The target is the bacterial nitrous oxide reductase accessory protein NosL: MKYLKIVLALLLLATFADAADDPARKKPGPKDKCPVCGMFVAKYRDFVASVVFKDGSPAFFDGVKDLMKYYFEPAKYHPDKTTADIAAIYVTDYYTLKLIDGRQAYYVVGSDVYGPMGRELIPFAEEKAAKEFLKDHKGKSLLKFSEITPALLGTLD

The starting binder is a nanobody of 119 residues: EVQLVESGGGLVQPGGSLRLSCAASGFTFSSYIMSWVRQAPGKGLEWIGRITPSGYAYYNPSLKSLVTISRDNSKNTLYLQMNSLRAEDTATYYCARIPPNRPSLPDIWGQGTTVTVSS

Predicted structure:
């Protein structure tokens, strides 16, 4: 019984109407790979992050950490891309599992919640939610997007 | 040893109200996001909502006007208040625990309590 319920819940949560069917695509399809780590992103939908370029094309990441690595050095992964080409950033709110504006989000760093690639930045739409998580999960700091630095990313590896 | 036990189900008339309870044991209840899920006869699972350790609740938009999720951490108990019940709300209602590292996937489920909405 417990395994059947778990499988059914996975199937309900895994019924991505493939994001490849959405022209603006805010959700990864089964073939989308993270440009930073090479993993299929749809397996990690709890932590999905994305950029949308000015030409409307997306790039998907299995977490905020890899998105930020890309953001600071896009040409390392896609030689024809610069940070200035990024029109929008989306991250997955930890509590609601909804896509939110990554530039407006609050990030908890140093918590006991690990993402697919280990230590992670955990995003929230609301500061109140981030403060609750910080306390509940022994987070070290609460940051805005603009406060995330390459040095910080190095501490998460 | 980890257990979730739902109670409070039964027969209720359309338009009525019902409060379900979920008693938790064998883990630190106050540290977990908790969730309610339901399954109508012959249908798939439907998420009702989830509630943070501090008591902040998030709902399935289609059910938001009908339900209120709350918790009492001192009693290790999760609650679901349902109002204005309709026949389509007939289902088995499950309490579920949300693991921190896979927030989309409950790891422990109760056995469920059945709610029947019938005139």
């Amino acid at each position: 019984m417990k395994y059947l319920k778990i499988v059914l819940a996975l199937l309900l949560l895994a019924t991505f109407a493939d994001a490849a069917d959405d022209p603006a695509r805010k959700k990864p399809g089964p073939k989308d790979k993270c440009p930073v780590c090479g993993m299929f992103v749809a397996k990690y939908r709890d932590f999905v992050a994305s950029v949308v370029f000015k030409d409307g094309s997306p790039a998907f990441f299995d977490g905020v950490k890899d998105l930020m690595k890309y953001y600071f050095e896009p040409a390392k992964y896609h030689p024809d891309k610069t940070t200035a080409d990024i029109a929008a950033i989306y991250v997955t709110d930890y509590y609601t599992l909804k896509l939110i504006d990554g530039r407006q989000a609050y990030y908890v760093v140093g918590s006991d919640v690990y993402g697919p690639m280990g230590r992670e930045l955990i995003p929230f739409a609301e500061e109140k939610a981030a403060k609750e998580f910080l306390k509940d999960h022994k987070g070290k700091s609460l940051l805005k997007f603009s406060e995330i630095t390459p040095a910080l990313l190095g501490t998460l590896d | 040893e980890v257990q979730l036990v739902e109670s409070g189900g039964g027969l209720v008339q359309p338009g009525g109200s019902l409060r379900l309870s979920c008693a938790a044991s064998g883990f630190t209840f106050s540290s977990y996001i908790m969730s309610w899920v339901r399954q109508a006869p012959g249908k798939g699972l439907e998420w009702i909502g989830r509630i943070t350790p501090s008591g902040y609740a998030y709902y399935n938009p289609s059910l938001k006007s009908l339900v209120t999720i709350s918790r009492d951490n001192s009693k290790n108990t999760l609650y679901l208040q349902m109002n204005s019940l309709r026949a389509e709300d007939t289902a088995t209602y499950y309490c579920a625990r949300i693991p921190p590292n896979r927030p989309s996937l409950p790891d422990i489920w109760g056995q469920g309590t059945t709610v029947t909405v019938s005139s």

Both chains are numbered sequentially, with no antibody scheme. The site on NosL combines loop residues, including Asp46, Tyr94, Tyr95 and Tyr114, with Leu97 on a strand and the helical residues Glu132, Asp136 and His137. The nanobody meets it with its three binding loops, CDR1 to CDR3, and the starting design is the first running best. All structures and outcomes here are computed, so they are plausible predictions that no measurement has checked.

## Variant 1: Pro103

By your best estimate, does leucine in place of the binder's Pro103 strengthen, weaken or preserve binding? It weakens it greatly, by this prediction.

The CDR3 proline nestles against the target's Asp46, Tyr94 and Leu97, whereas the leucine variant cannot be placed reliably. The compact ring probably both fits this spot and holds the loop in shape.

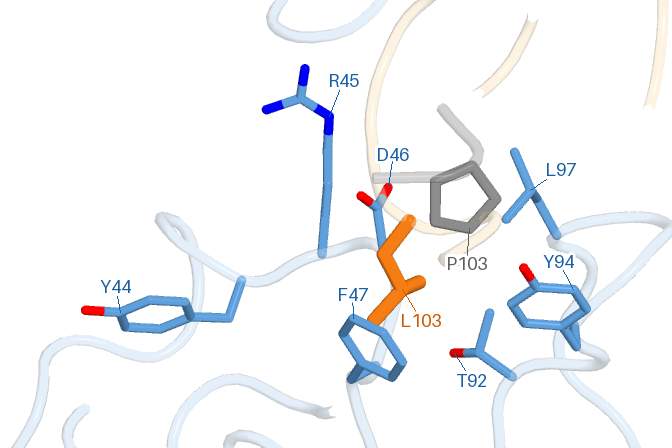
Leucine (orange) in place of Pro103 (gray), laid onto the earlier pose, with target residues including Asp46, Tyr94 and Leu97 in blue. Dashes in these pictures mark polar contacts in a single prediction; the description keeps to bonds found in a majority of the models.

## Variant 2: Ser104

Would the variant with glutamine in place of Ser104 bind more weakly than the running best, or more strongly? Much more weakly, the prediction says.

This CDR3 serine hydrogen-bonds to the target's Asp46. Glutamine can donate hydrogen bonds too, but no convincing complex emerges, perhaps because its amide reaches too far for so close a partner.

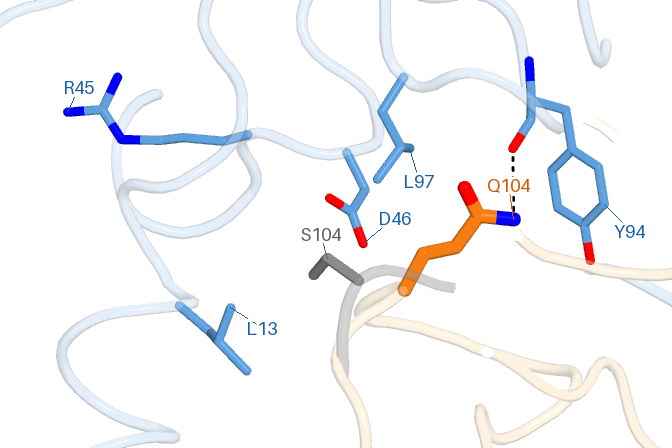
Glutamine in place of Ser104, with the target's Arg45, Asp46 and Leu97.

## Variant 3: Asn101

Which better describes the variant with aspartate in place of Asn101: a stronger binder than the running best, or a weaker one? A weaker one, as modelled.

Asn101, in CDR3, hydrogen-bonds to the backbone of the target's Tyr114. Aspartate leaves the binding mode uncertain. It has nearly the same shape, so the likely cost is its negative charge or its lack of an amide donor.

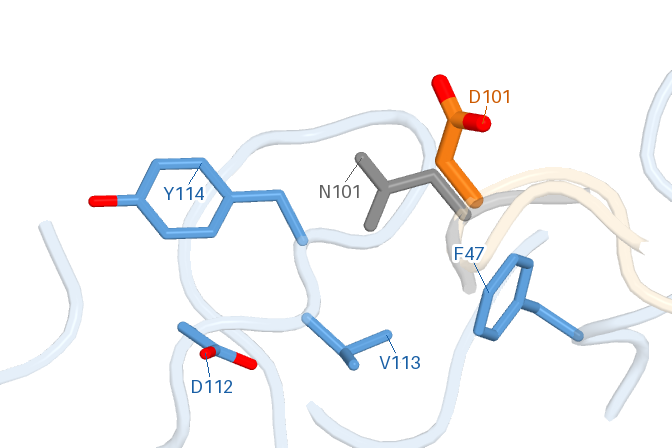
Aspartate in place of Asn101, with the target's Asp112, Val113 and Tyr114.

## Variant 4: Ser54

Would you estimate that asparagine in place of Ser54 strengthens, weakens or preserves binding? It weakens it, by the computed estimate.

The CDR2 serine lies against the target's Glu132, and with asparagine the nanobody finds no dependable position. A larger side chain may be hard to accommodate so near the helix.

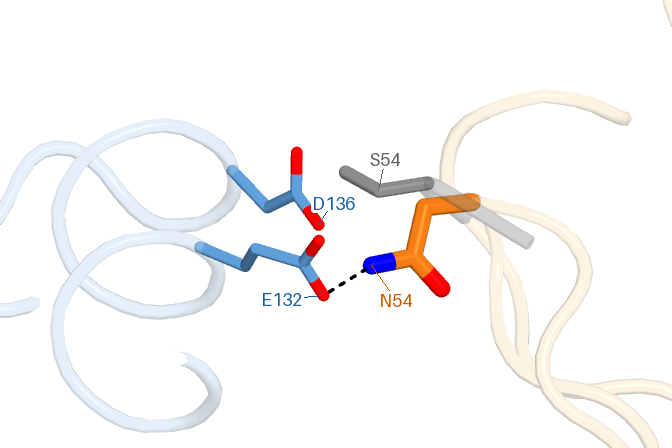
Asparagine in place of Ser54, with the target's Glu132 and Asp136.

## Variant 5: Tyr56 and Leu105

With threonine in place of Tyr56 and alanine in place of Leu105, would the nanobody bind more weakly than the running best, or more strongly? Much more strongly, the prediction says, and both replacements are carried forward.

In CDR2, Tyr56 only grazes the target's Glu132, while threonine hydrogen-bonds to it. In CDR3, Leu105 touches the target's Leu10, while alanine has no lasting partner. The nanobody shifts, bringing its Pro103 against the target's Phe47 and giving up framework contacts with the target's Lys5, Ala9 and Leu12. A short hydroxyl side chain suits a nearby carboxylate, but the replacements arrive together, so neither can take the credit alone.

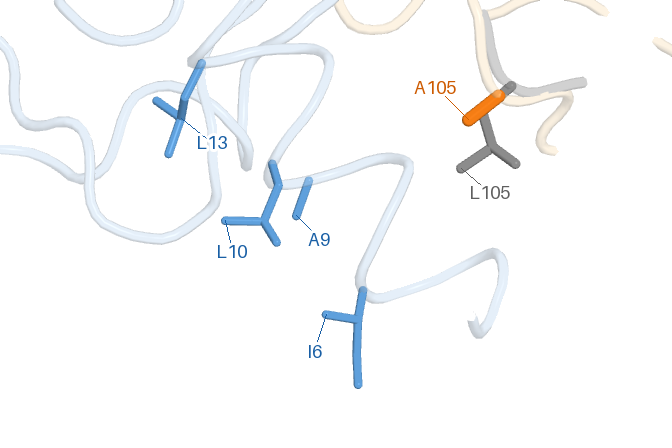
Alanine in place of Leu105, with the target's Ala9, Leu10 and Leu13.

## Variant 6: Ile33

Is the variant with methionine in place of Ile33 a stronger binder than the running best, or a weaker one? A stronger binder, as modelled, and it becomes the running best.

Both side chains rest on the target's Tyr95 from CDR1. The pose moves, and the binder's Pro103 loses its contact with the target's Phe47. Flexible, unbranched methionine may fit the aromatic ring better, though the contacts alone do not explain the gain.

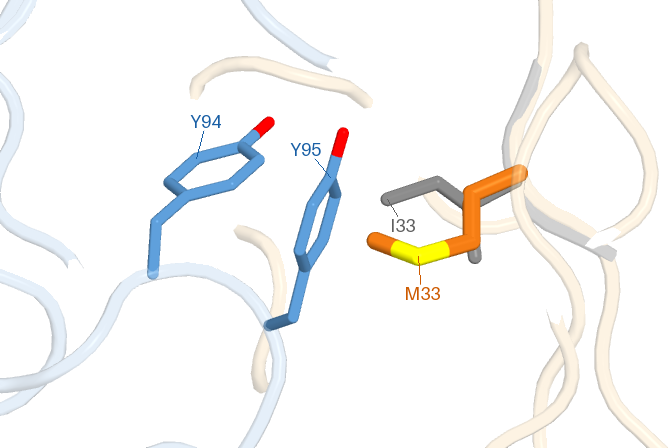
Methionine in place of Ile33, with the old binder laid onto the new pose beside the target's Tyr94 and Tyr95.

## Variant 7: Ser104

What is your best estimate for glutamate in place of Ser104: is binding strengthened, weakened or preserved? Weakened, by this prediction.

Serine hydrogen-bonds to the target's Asp46 through both backbone and side chain. Glutamate keeps the backbone bond and touches the target's Leu10 and Asp46, but sets one negative charge beside another. That repulsion and the lost hydroxyl seem to outweigh gains elsewhere, including a salt bridge from the binder's Arg102 to the same aspartate.

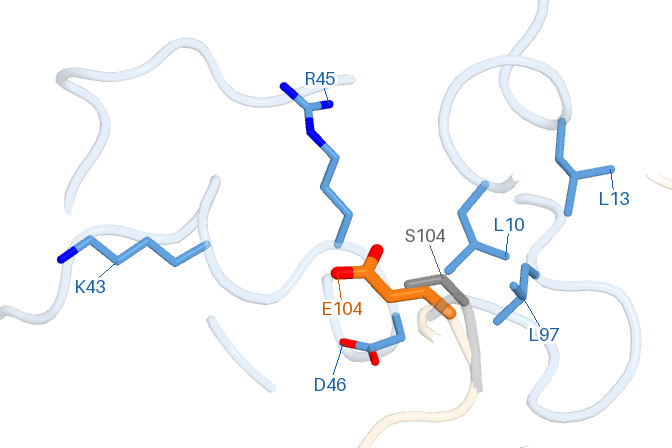
Glutamate in place of Ser104, with the target's Leu10 and Asp46.

## Variant 8: Pro103

Would glutamate in place of Pro103 make binding weaker than in the running best, or stronger? Far weaker is the computed answer.

Proline's fit against the target's Asp46, Tyr94 and Leu97 gives way to an unreliable pose. Repulsion from that aspartate may contribute, but uncharged leucine also fares badly, which points to the loss of the ring.

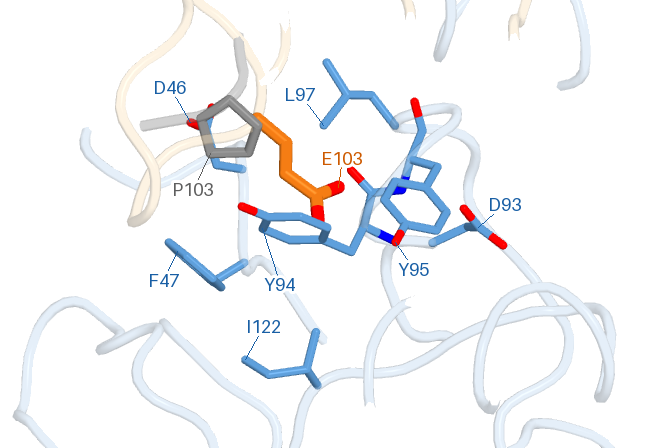
Glutamate in place of Pro103, laid onto the earlier pose, with the target's Asp46, Tyr94 and Leu97.

## Variant 9: Tyr58 and Ser104

Which better describes the variant with arginine in place of Tyr58 and isoleucine in place of Ser104: stronger than the running best, or weaker? Much weaker, as modelled.

In CDR2, Tyr58 leans on the target's Tyr95 and Thr96, while the binder's Ser104 bonds to the target's Asp46. This variant removes both the aromatic ring and the serine hydroxyl, and has no well-defined binding mode. Either loss could be responsible, or both.

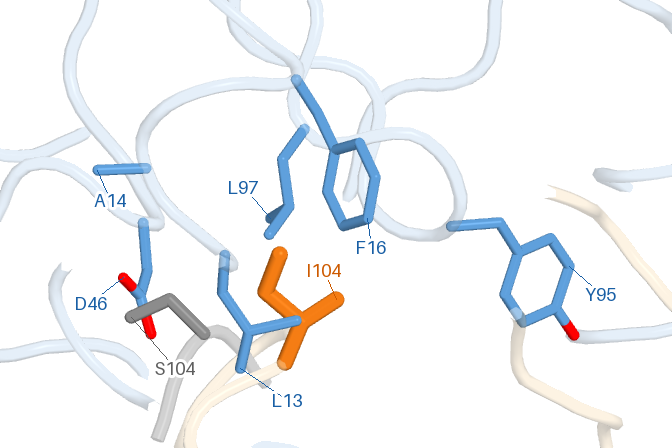
Isoleucine in place of Ser104, laid onto the earlier pose, with the target's Asp46, Tyr95 and Leu97.

## Variant 10: Tyr58

Do you expect leucine in place of Tyr58 to strengthen, weaken or preserve binding? It is predicted to weaken it sharply.

Leucine still reaches the target's Tyr95 but loses tyrosine's contact with the neighbouring Thr96. Hydrophobicity alone appears insufficient, and the longer, flat aromatic side chain may be needed to span both residues.

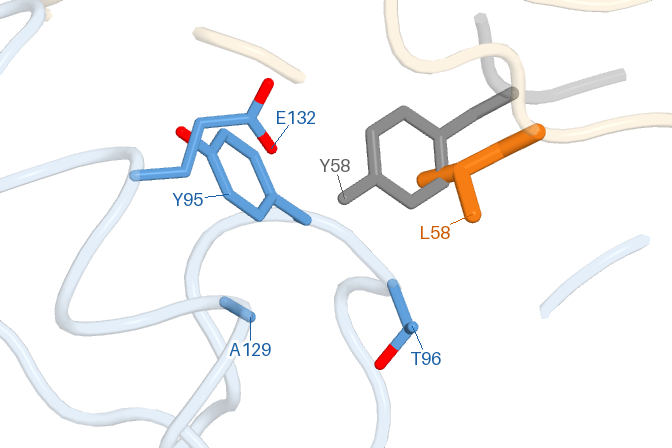
Leucine in place of Tyr58, with the target's Tyr95 and Thr96.

## Variant 11: Thr52

Would the variant with methionine in place of Thr52 bind more weakly than the running best, or more strongly? Far more weakly, according to the prediction.

This CDR2 threonine touches the target's Tyr95 and Glu132 and hydrogen-bonds to the glutamate. Methionine yields no trustworthy placement. It has no hydroxyl to offer and is probably too long for the space.

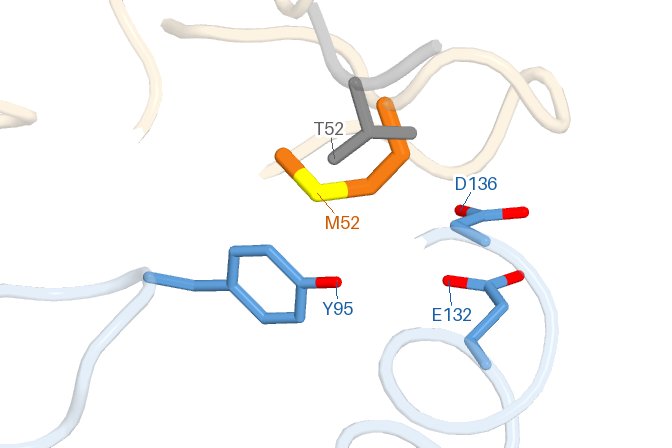
Methionine in place of Thr52, with the target's Tyr95, Glu132 and Asp136.

## Variant 12: Pro103

Does alanine in place of Pro103 give a stronger binder than the running best, or a weaker one? A much weaker one, as computed.

Alanine still touches the target's Tyr94 and makes a backbone hydrogen bond to its Asp46, but loses proline's close packing with that aspartate and Leu97. Since a small residue suffers as the larger ones do, crowding cannot be the whole story. Proline's shape and rigidity are the likelier explanation.

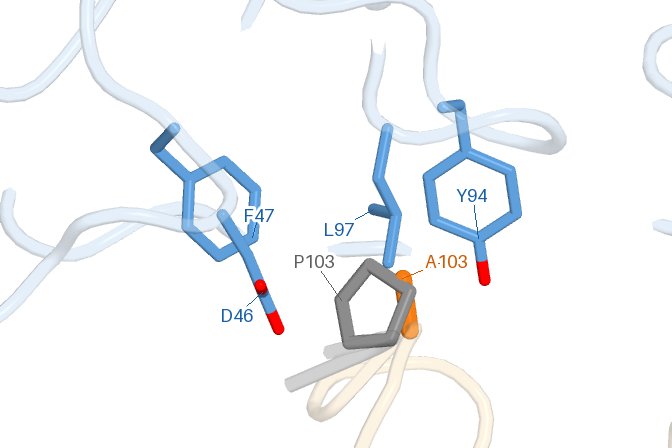
Alanine in place of Pro103, with the target's Asp46, Tyr94 and Leu97.

## Variant 13: Met33

By your estimate, does tyrosine in place of Met33 strengthen, weaken or preserve binding? It weakens it severely, by this prediction.

Methionine lies against the target's Tyr95, whereas the tyrosine variant has no clear seat on the target. With isoleucine and methionine both accommodated, this position seems to suit an aliphatic chain better than a broad, rigid ring.

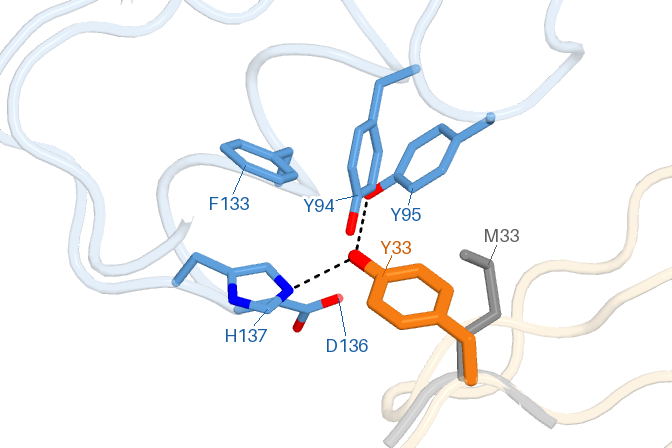
Tyrosine in place of Met33, with the target's Tyr95, Phe133 and His137.

## Variant 14: Pro100

Would the variant with tyrosine in place of Pro100 bind more weakly than the running best, or more strongly? Probably neither; predicted binding is roughly equal, and proline stays.

Both residues make a backbone hydrogen bond from CDR3 to the target's Tyr94 and touch its His137. Tyrosine also reaches the target's Asp112 and Val113 as the pose shifts, with no evident benefit. The backbone may matter more here than the side chain.

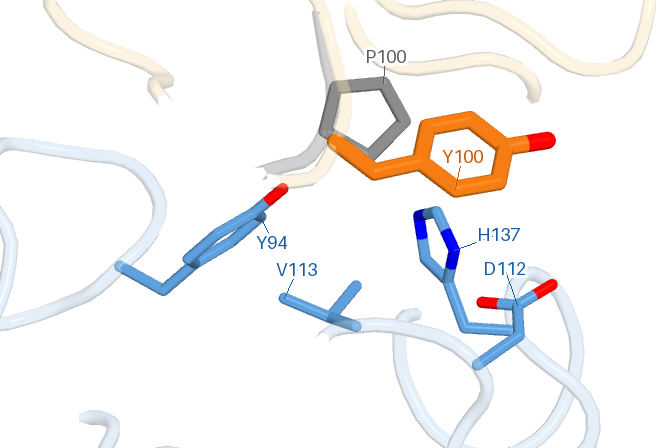
Tyrosine in place of Pro100, with the target's Tyr94, Asp112, Val113 and His137.

## Variant 15: Thr56 and Ser104

With alanine in place of Thr56 and threonine in place of Ser104, is the nanobody a stronger binder than the running best, or a weaker one? A far weaker one, as modelled.

Alanine loses the hydrogen bond to the target's Glu132 and scarcely reaches it. Threonine at 104 keeps both bonds to the target's Asp46 and presses against that residue and Leu97, while the binder's Arg102 gains a salt bridge to the aspartate. Suspicion therefore falls on position 56, although a cost from threonine's extra methyl at 104 cannot be excluded.

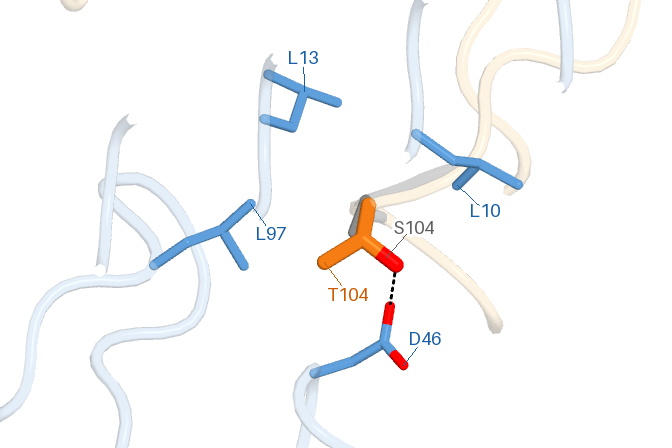
Threonine in place of Ser104, with the target's Asp46 and Leu97.

## Variant 16: Pro53

Would you estimate that leucine in place of Pro53 strengthens, weakens or preserves binding? It strengthens it, by this prediction, and the replacement is kept.

The CDR2 proline touches the target's Asp136, while leucine covers both that residue and His137. The nanobody also shifts, bringing its Arg50 against the target's Leu97. The wider packing plausibly accounts for the gain.

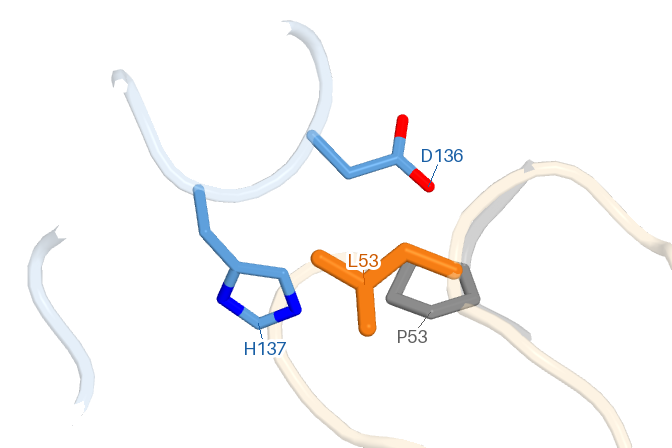
Leucine in place of Pro53, with the target's Asp136 and His137.

## What NosL wants from a binder

The best design overall carries Met33, Leu53, Thr56 and Ala105, and is predicted with a confident interface to bind far better than the start: EVQLVESGGGLVQPGGSLRLSCAASGFTFSSYMMSWVRQAPGKGLEWIGRITLSGTAYYNPSLKSLVTISRDNSKNTLYLQMNSLRAEDTATYYCARIPPNRPSAPDIWGQGTTVTVSS

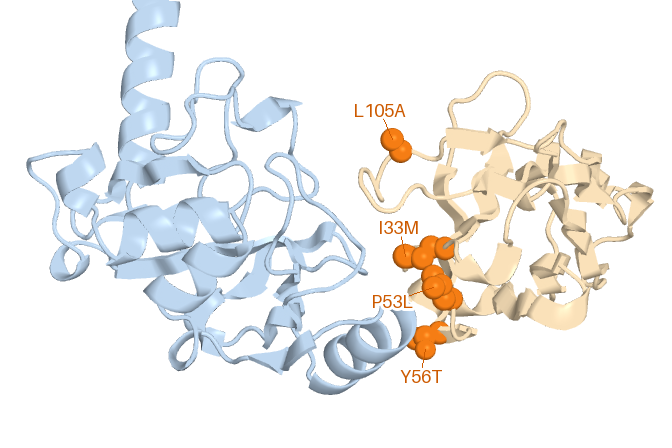
The final complex, with the target pale blue, the binder pale orange and the side chains that differ from the start as orange spheres.

The predictions favor short hydroxyl side chains facing the target's acids: the binder's Thr52 and Thr56 at Glu132, Ser54 at Asp136, and Ser104 at Asp46. Around the target's Tyr95 they favor a flexible methionine at binder position 33 and an aromatic tyrosine at 58, while leucine at 53 covers the target's Asp136 and His137.

In CDR3, they strongly favor proline at 103, set against the target's Asp46, Tyr94 and Leu97. Binder position 100 bonds through its backbone and accepts either proline or tyrosine, and position 105 appears not to need a large side chain.

They argue against acidic residues at binder positions 101, 103 and 104, longer side chains at 52, 54 and 104, tyrosine at 33, and giving up the ring at either 58 or 103.